The target is a polymerase beta nucleotidyltransferase domain-containing protein from Nitrospirota: MITIKDDVIAKLKSFLLGYDNAIFAFLFGSYAEGSVTRDSDLDIAIFFNSRPDIYMRNELRGELEKMLGKTADLVALNDASPVIRMQVLRKGILLVNKYPMVYNEFFVNTIKEYYDLKQNRKQIEENIFKGRIYA

The starting binder is this nanobody: QVQLVEYGGGSVQAGGYLRLSCVASGSDFLFATMGWYRQAPGKERELVASIGLLGRTKYADSVKGRFTISRDNAKNTVYLQMNSLKPEDTAVYYCAAKGFYSDSPSYWGQGTQVTVSS

Predicted structure:
């Protein structure tokens, strides 16, 4: 028995395997976490070989929506914040990974950037509470 | 330290052919894009051809159908096969490479001269 989620994953995998600008990609958000409703958007995160401009992103999103019959949100991992990258890594479903060495480097860099962000934010919050920063 | 070294330049008659290669050393990682730029005397450097990690190519209009770019990821090497050469292809050809997070090349070779005589 193929569920709706399994059908979406199969279609996405097939499309992304043939897409010559996707190095690796995830399904994340409500579909990845199993909280899908009829109106749920598809959250798709892609690490691109070449960073897409807005025209390329809009064309790709449109192709995905036509193929899947659902609204899709597209995240370029090349440009995503460390917070978004970490969410995708923690809770996403890996759809394709065409170059594991590139993926592993992305993973390590994301951990480093996320840790740095959390330490900087913590220090700023501590300084505000202690009255060290004029705000 | 990353170094890009070009090979295969030289002089040929119009209608001839050359094959350029560029070897990247000092890197344990793959580049998102490798390519060739050229600069003729008194002109700006221009993209000739580029190739992504998954094989997607881009060519300048002036070389489409005559030049073919390819890469060997195991050797960290990019090639440019130049057929049907014209005098206007005369230039210094530079190898270039970029990572996945930038829009422009971060690494450049020193260049190799290509001269096409009438």
């Amino acid at each position: 028995m193929i569920t709706i989620k399994d059908d979406v994953i199969a279609k996405l995998k097939s499309f992304l395997l043939g897409y010559d600008n996707a190095i690796f990609a995830f399904l994340f958000g409500s579909y990845a976490e199993g909280s899908v409703t009829r109106d749920s958007d598809l959250d798709i995160a892609i690490f691109f070989n070449s960073r897409p401009d807005i025209y390329m992103r809009n064309e790709l999103r449109g192709e995905l929506e036509k193929m899947l019959g659902k609204t899709a949100d597209l995240v370029a991992l090349n440009d995503a914040s460390p917070v978004i990258r970490m969410q995708v890594l923690r809770k996403g479903i890996l759809l394709v990974n065409k170059y594991p060495m590139v993926y592993n480097e992305f993973f390590v860099n994301t951990i480093k950037e996320y840790y740095d962000l959390k330490q900087n934010r913590k220090q700023i919050e501590e300084n505000i509470f202690k009255g060290r920063i004029y705000a | 330290q990353v170094q890009l070294v070009e090979y295969g330049g030289g002089s040929v008659q119009a209608g001839g052919y050359l094959r350029l290669s560029c070897v990247a050393s000092g890197s344990d990682f793959l580049f998102a894009t490798m390519g060739w730029y050229r600069q003729a005397p008194g002109k700006e450097r221009e993209l000739v051809a580029s190739i992504g990690l998954l094989g997607r190519t881009k060519y300048a209009d002036s070389v489409k159908g005559r030049f073919t770019i390819s890469r060997d990821n195991a050797k960290n090497t990019v090639y440019l096969q130049m057929n049907s050469l014209k005098p206007e292809d005369t230039a210094v050809y530079y190898c270039a490479a970029k990572g996945f997070y930038s829009d422009s090349p971060s690494y450049w070779g020193q260049g190799t001269q290509v001269t096409v005589s009438s």

Residues are numbered sequentially along each chain, without an antibody numbering scheme. The target's site includes strand residues Ile23 and Phe47, helical residues Asn78, Met101, Val102 and Glu105, and loops carrying Asp20 to Ala22, Asn49 to Arg51, Lys98 and Tyr99. None of these binders has been made or assayed, so every structure and binding effect is a prediction.

In the binder's CDR1, Asp28 grazes target Met101 and Phe29 grazes target Glu105. Would the starting design bind better or worse after D28N and F29S? Better, by prediction. Asn28 remains peripheral, while Ser29 hydrogen bonds to Glu105. A hydroxyl plausibly suits that carboxylate better than a phenyl ring does, though removing Asp28's charge may also help. Both substitutions enter the running best.

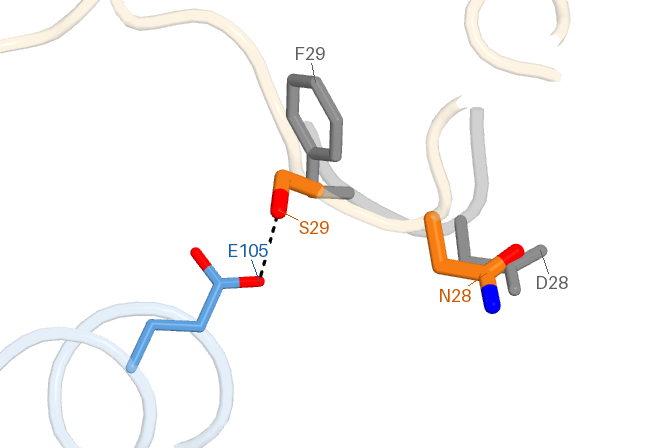
D28N and F29S near target Glu105, with old side chains gray, new ones orange and target residues blue. These views use one predicted model apiece and draw its polar contacts as dashes; only those that persist from model to model count as bonds in the text.

The binder's Leu53, in CDR2, rests against target Ile23 and Tyr99, and its backbone hydrogen bonds to target Asn49. Is L53S enhancing, neutral or detrimental? It is predicted to be strongly detrimental. The variant has no reliable placement on the target, perhaps because a small polar serine cannot cover those greasy side chains.

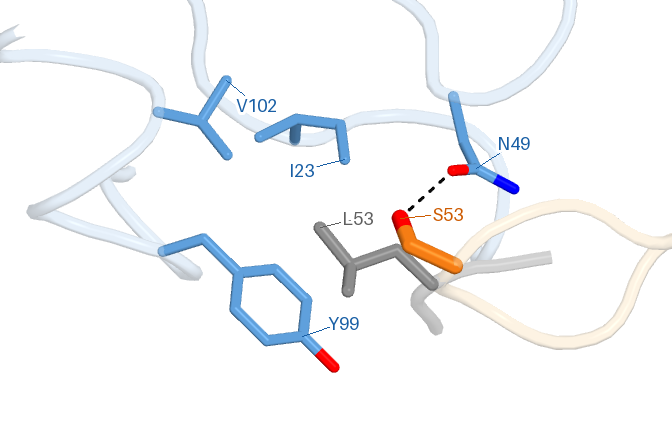
L53S with target Ile23, Asn49, Tyr99 and Val102.

Binder Ala32, in CDR1, makes a backbone hydrogen bond to target Asn49, and Leu54, in CDR2, lies against target Asp20, Ile23, Lys98 and Tyr99. Are A32G and L54G together likely to harm binding? Yes, severely, the prediction says, and no convincing complex emerges. Glycines remove packing surface and loosen loops, but either substitution could be responsible.

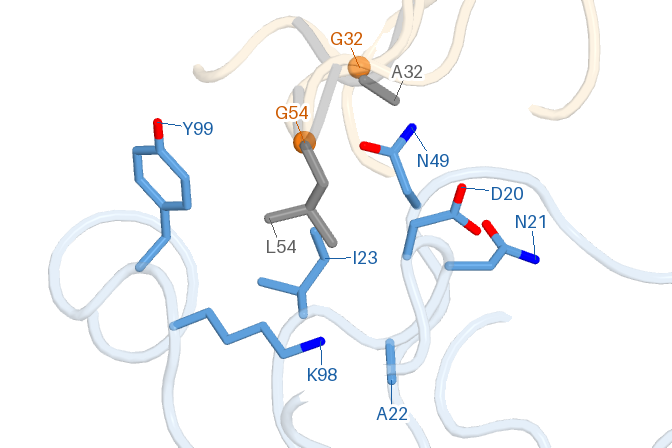
A32G and L54G, laid onto the earlier pose, with target Asp20 to Ile23, Asn49, Lys98 and Tyr99.

The binder's Leu30, in CDR1, nestles against target Tyr99 and Met101. Is L30Y a gain-of-affinity substitution? Yes, predicted affinity improves. Tyr30 has the same partners, and its broad ring may simply fit better against an aromatic and a methionine. The running best now carries Tyr30.

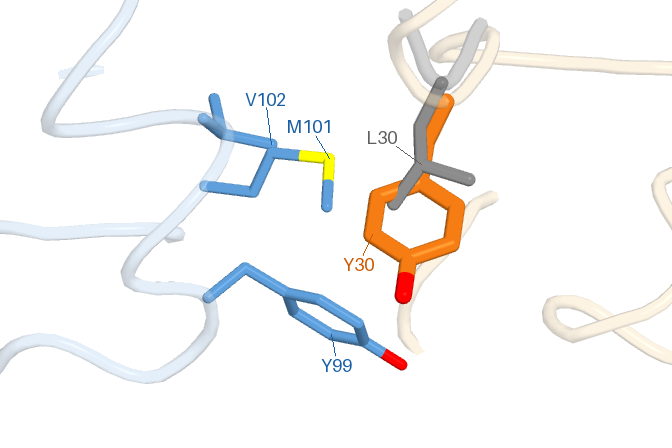
L30Y with target Tyr99, Met101 and Val102.

Back at binder Leu53, which covers target Ile23 and Tyr99, is L53F deleterious? Yes, it is expected to be highly deleterious, and the binding arrangement becomes uncertain. Since serine also fares badly, the position seems to need leucine's size and shape as well as its hydrophobicity.

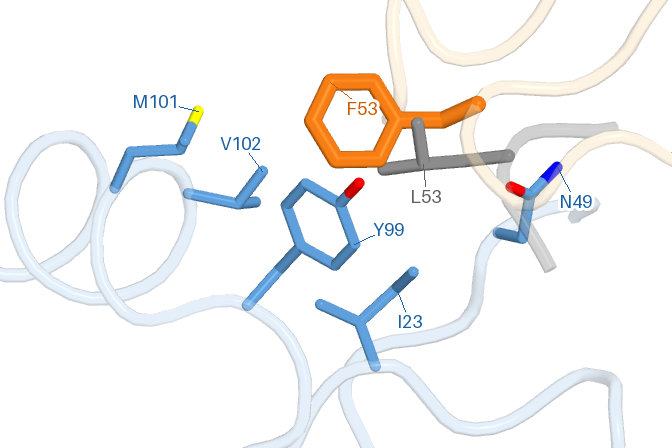
L53F with target Ile23, Asn49, Tyr99, Met101 and Val102.

In the running best, binder Leu54 contacts target Asp20 to Ile23, Lys98 and Tyr99, with a backbone hydrogen bond to Asn49. Would an L54P variant be preferred? No, the two are predicted to bind about equally, so leucine stays. Pro54 touches only Asp20 and Asn49. Binder Arg56 stops packing against Asp20, and framework Asn73 loses its hydrogen bond to Tyr99, while Tyr30 gains target Val102. Proline's rigidity may compensate, but the contacts alone do not explain the tie.

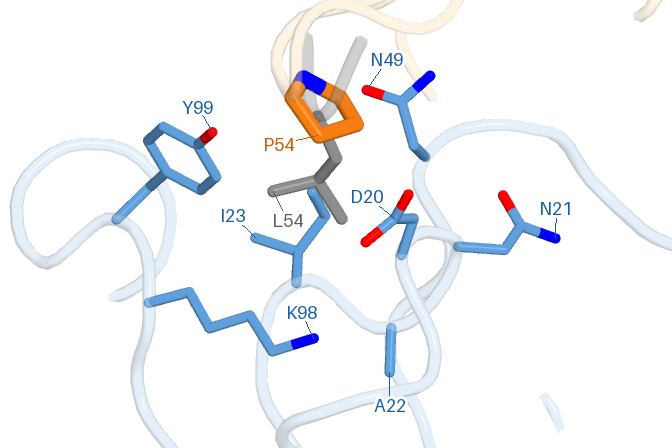
L54P with target Asp20 to Ile23, Asn49, Lys98 and Tyr99.

The binder has its own Lys98, in CDR3, which only brushes target Asn49 and Ser50. Would binding be better or worse after K98R? Neither, it is expected to be similar. Arg98 hydrogen bonds to Ser50 and the backbone of Asn49, but binder Leu54 loses its bond to Asn49, so the changes may cancel. The running best is unchanged.

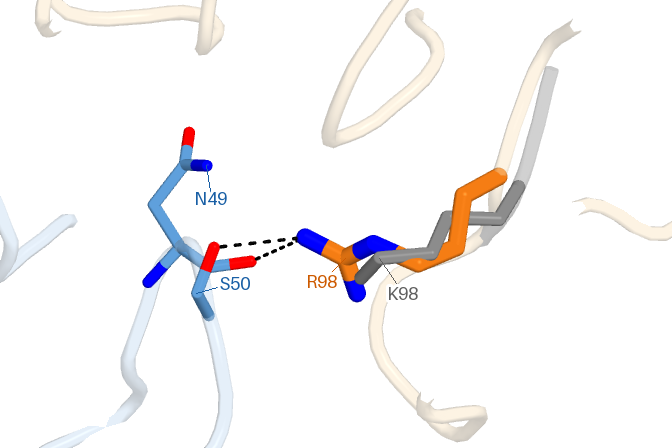
K98R with target Asn49 and Ser50.

Binder Leu54 spreads across the patch around target Ile23, whereas Ser102, in CDR3, scarcely reaches target Arg51. How should we classify L54S with S102D? As very detrimental in the computation, which finds no dependable docking. An aspartate near an arginine looks attractive, but any benefit may be overwhelmed by losing leucine's nonpolar surface. The two effects cannot be separated.

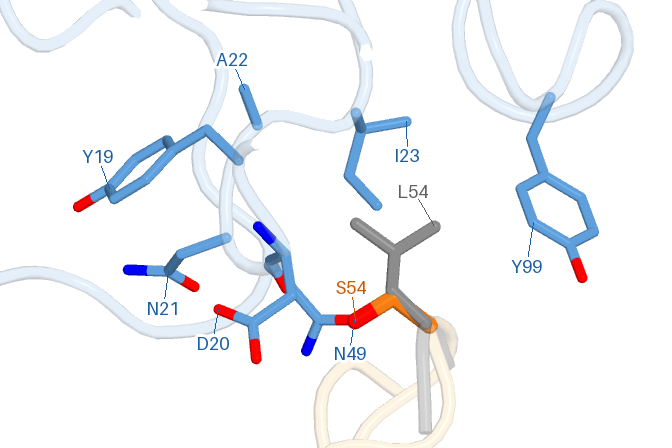
L54S, laid onto the earlier pose, with target Tyr19 to Ile23, Asn49 and Tyr99.

The binder's Tyr101, in CDR3, leans on target Phe47 and Asn78, its backbone bonding to Arg51. Is Y101N, combined with L54D on the Ile23 patch, likely to be harmful? Yes, a large loss is predicted. Asn101 offers only a hydrogen bond to Asn78's backbone. Asp54 keeps the Asn49 bond but packs only against Asp20 and Asn49. Binder Arg56 loses both its packing and its salt bridge with Asp20, and Asn73 releases Tyr99. Repulsion between the aspartates and the missing aromatic ring are both plausible causes.

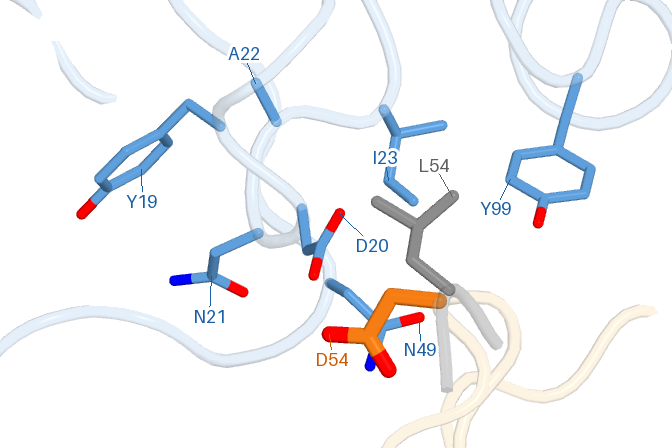
L54D with target Tyr19 to Ile23, Asn49 and Tyr99.

Binder Ser29 bonds to target Glu105, and Tyr30 sits against target Tyr99 and Met101. Do the reversions S29F and Y30L gain affinity? No, predicted affinity falls sharply. Phe29 hardly meets Glu105, Leu30 keeps the same neighbours, and binder Leu54 loses target Asn21 and its Asn49 bond. Asn28 is still present, so it apparently cannot sustain the earlier gains alone.

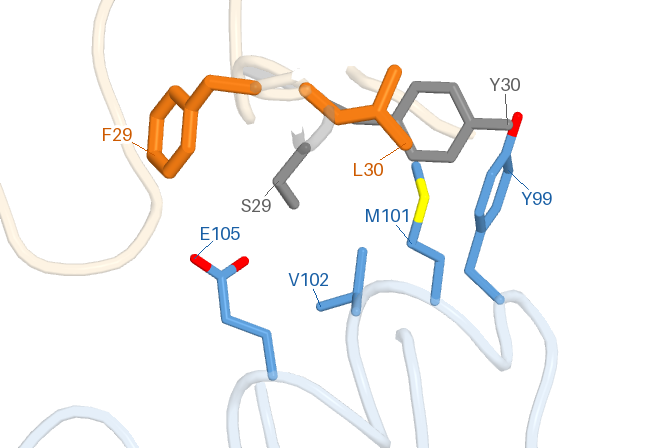
S29F and Y30L with target Tyr99, Met101, Val102 and Glu105.

The binder's Arg56, in CDR2, lies along target Asp20 and forms a salt bridge with it. Is R56Y deleterious? Yes, markedly so in the prediction. Tyr56 makes only glancing contact with Asp20, and Leu54 again loses Asn21 and its Asn49 bond. The charge pair, which tyrosine cannot form, probably helps hold this loop in place.

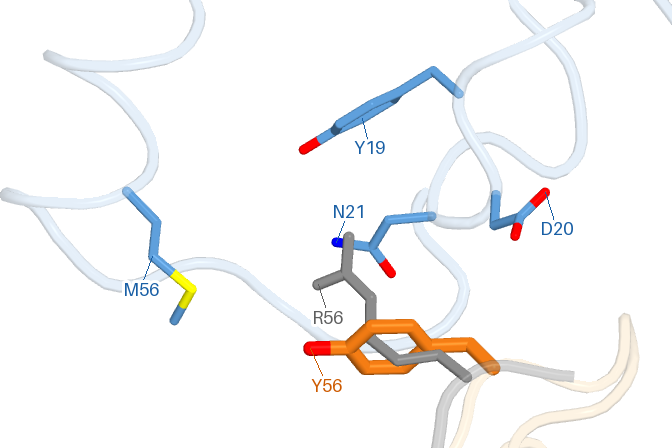
R56Y with target Tyr19, Asp20, Asn21 and Met56.

Binder Ala32 engages target Asn49 through its backbone. Would an A32S variant be preferred? No, the running best is predicted to bind far better. Yet Ser32 keeps that bond and adds another to Asn49's backbone. The contacts do not account for the loss, although burying a hydroxyl in a tight space could cost more than its bond repays.

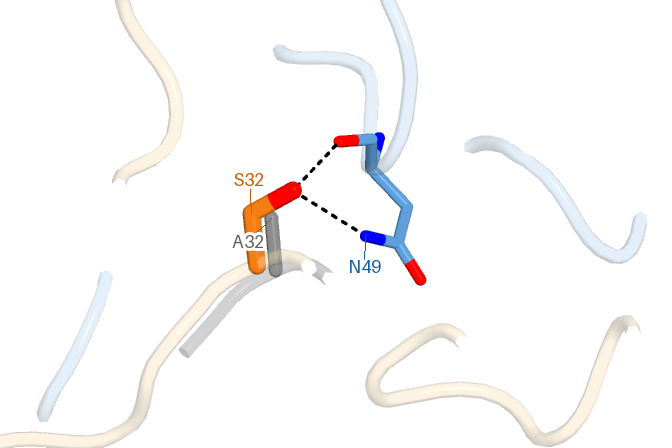
A32S with target Asn49.

Binder Gly52, in CDR2, just reaches target Asn49, and binder Lys98 skims Asn49 and Ser50. Would binding be better or worse after G52A and K98N? Better, according to the model. Ala52 lightly touches Asn49 and Ser50, and Asn98 has no lasting target contact. Binder Leu54 now packs against Asn49, while Tyr30 loses Met101 and Arg56 keeps only its salt bridge. Alanine may steady CDR2, or removing a positive charge near target Arg51 may help. Both substitutions join the running best.

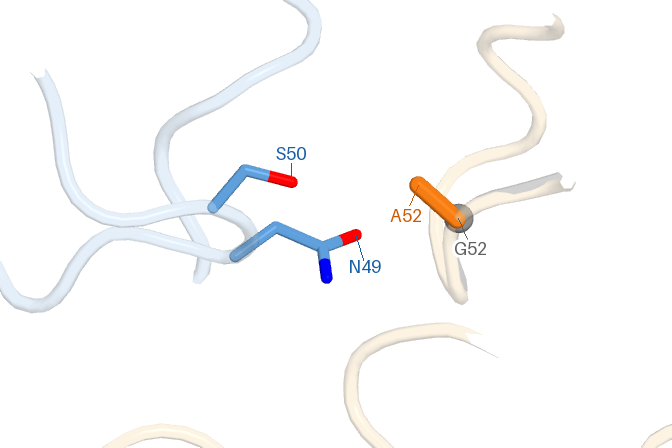
G52A with target Asn49 and Ser50.

Binder Tyr30 now rests on target Tyr99, and Ala32 still bonds to target Asn49. Is Y30R with A32P enhancing, neutral or detrimental? Heavily detrimental, by prediction, with no trustworthy bound arrangement. Arginine brings charge to a largely nonpolar contact, and proline lacks an amide hydrogen and constrains the backbone. Either might be enough.

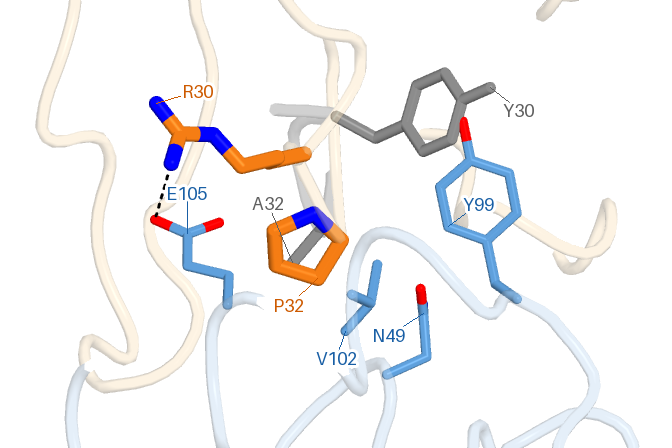
Y30R and A32P with target Asn49, Tyr99, Val102 and Glu105.

Binder Ala52 sits at the fringe of target Asn49 and Ser50. Is A52S likely to be harmful? No, it is predicted to be about neutral. Ser52 merely grazes Asn49, suggesting room for either small side chain. Alanine is retained.

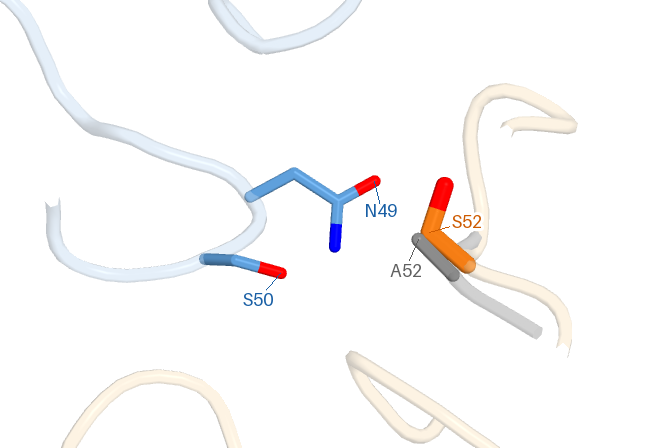
A52S with target Asn49 and Ser50.

The best design overall carries D28N, F29S, L30Y, G52A and K98N. It is predicted to bind far better than the start, with a confidently modelled interface: QVQLVEYGGGSVQAGGYLRLSCVASGSNSYFATMGWYRQAPGKERELVASIALLGRTKYADSVKGRFTISRDNAKNTVYLQMNSLKPEDTAVYYCAANGFYSDSPSYWGQGTQVTVSS

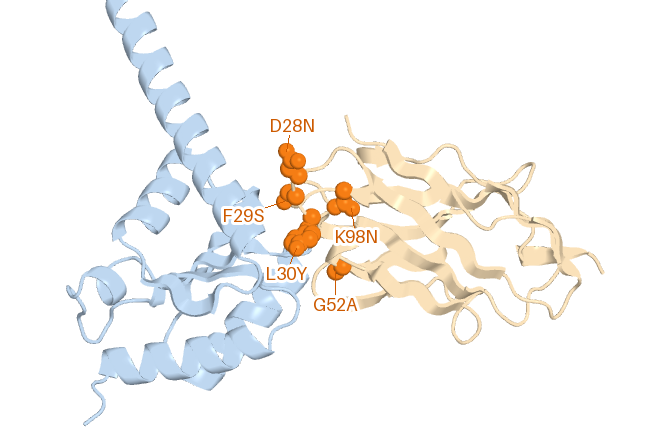
The final complex, with the target pale blue, the binder pale orange and side chains that differ from the start as orange spheres.

So what does this target want? The predictions favor well-fitted nonpolar side chains around its Ile23 and Tyr99: tyrosine at binder position 30, leucine at 53, and leucine at 54, where proline is tolerated. In CDR3, binder Phe100 covers target Ile23, Phe47 and Val102, and Tyr101 covers Phe47 and Asn78, though neither was varied alone. Around this core they favor binder Arg56 paired with target Asp20, Ser29 bonded to Glu105, and backbone bonds from Ala32 and CDR2 to Asn49. Alanine or serine suits binder position 52, in the company of Asn98.

The predictions argue against serine or phenylalanine at binder position 53, replacing Ala32, or giving up the charge at 56. Glycine, serine and aspartate at 54 are suspect too, although each came with another substitution. An extra hydrogen bond, by itself, is no guarantee of better predicted binding.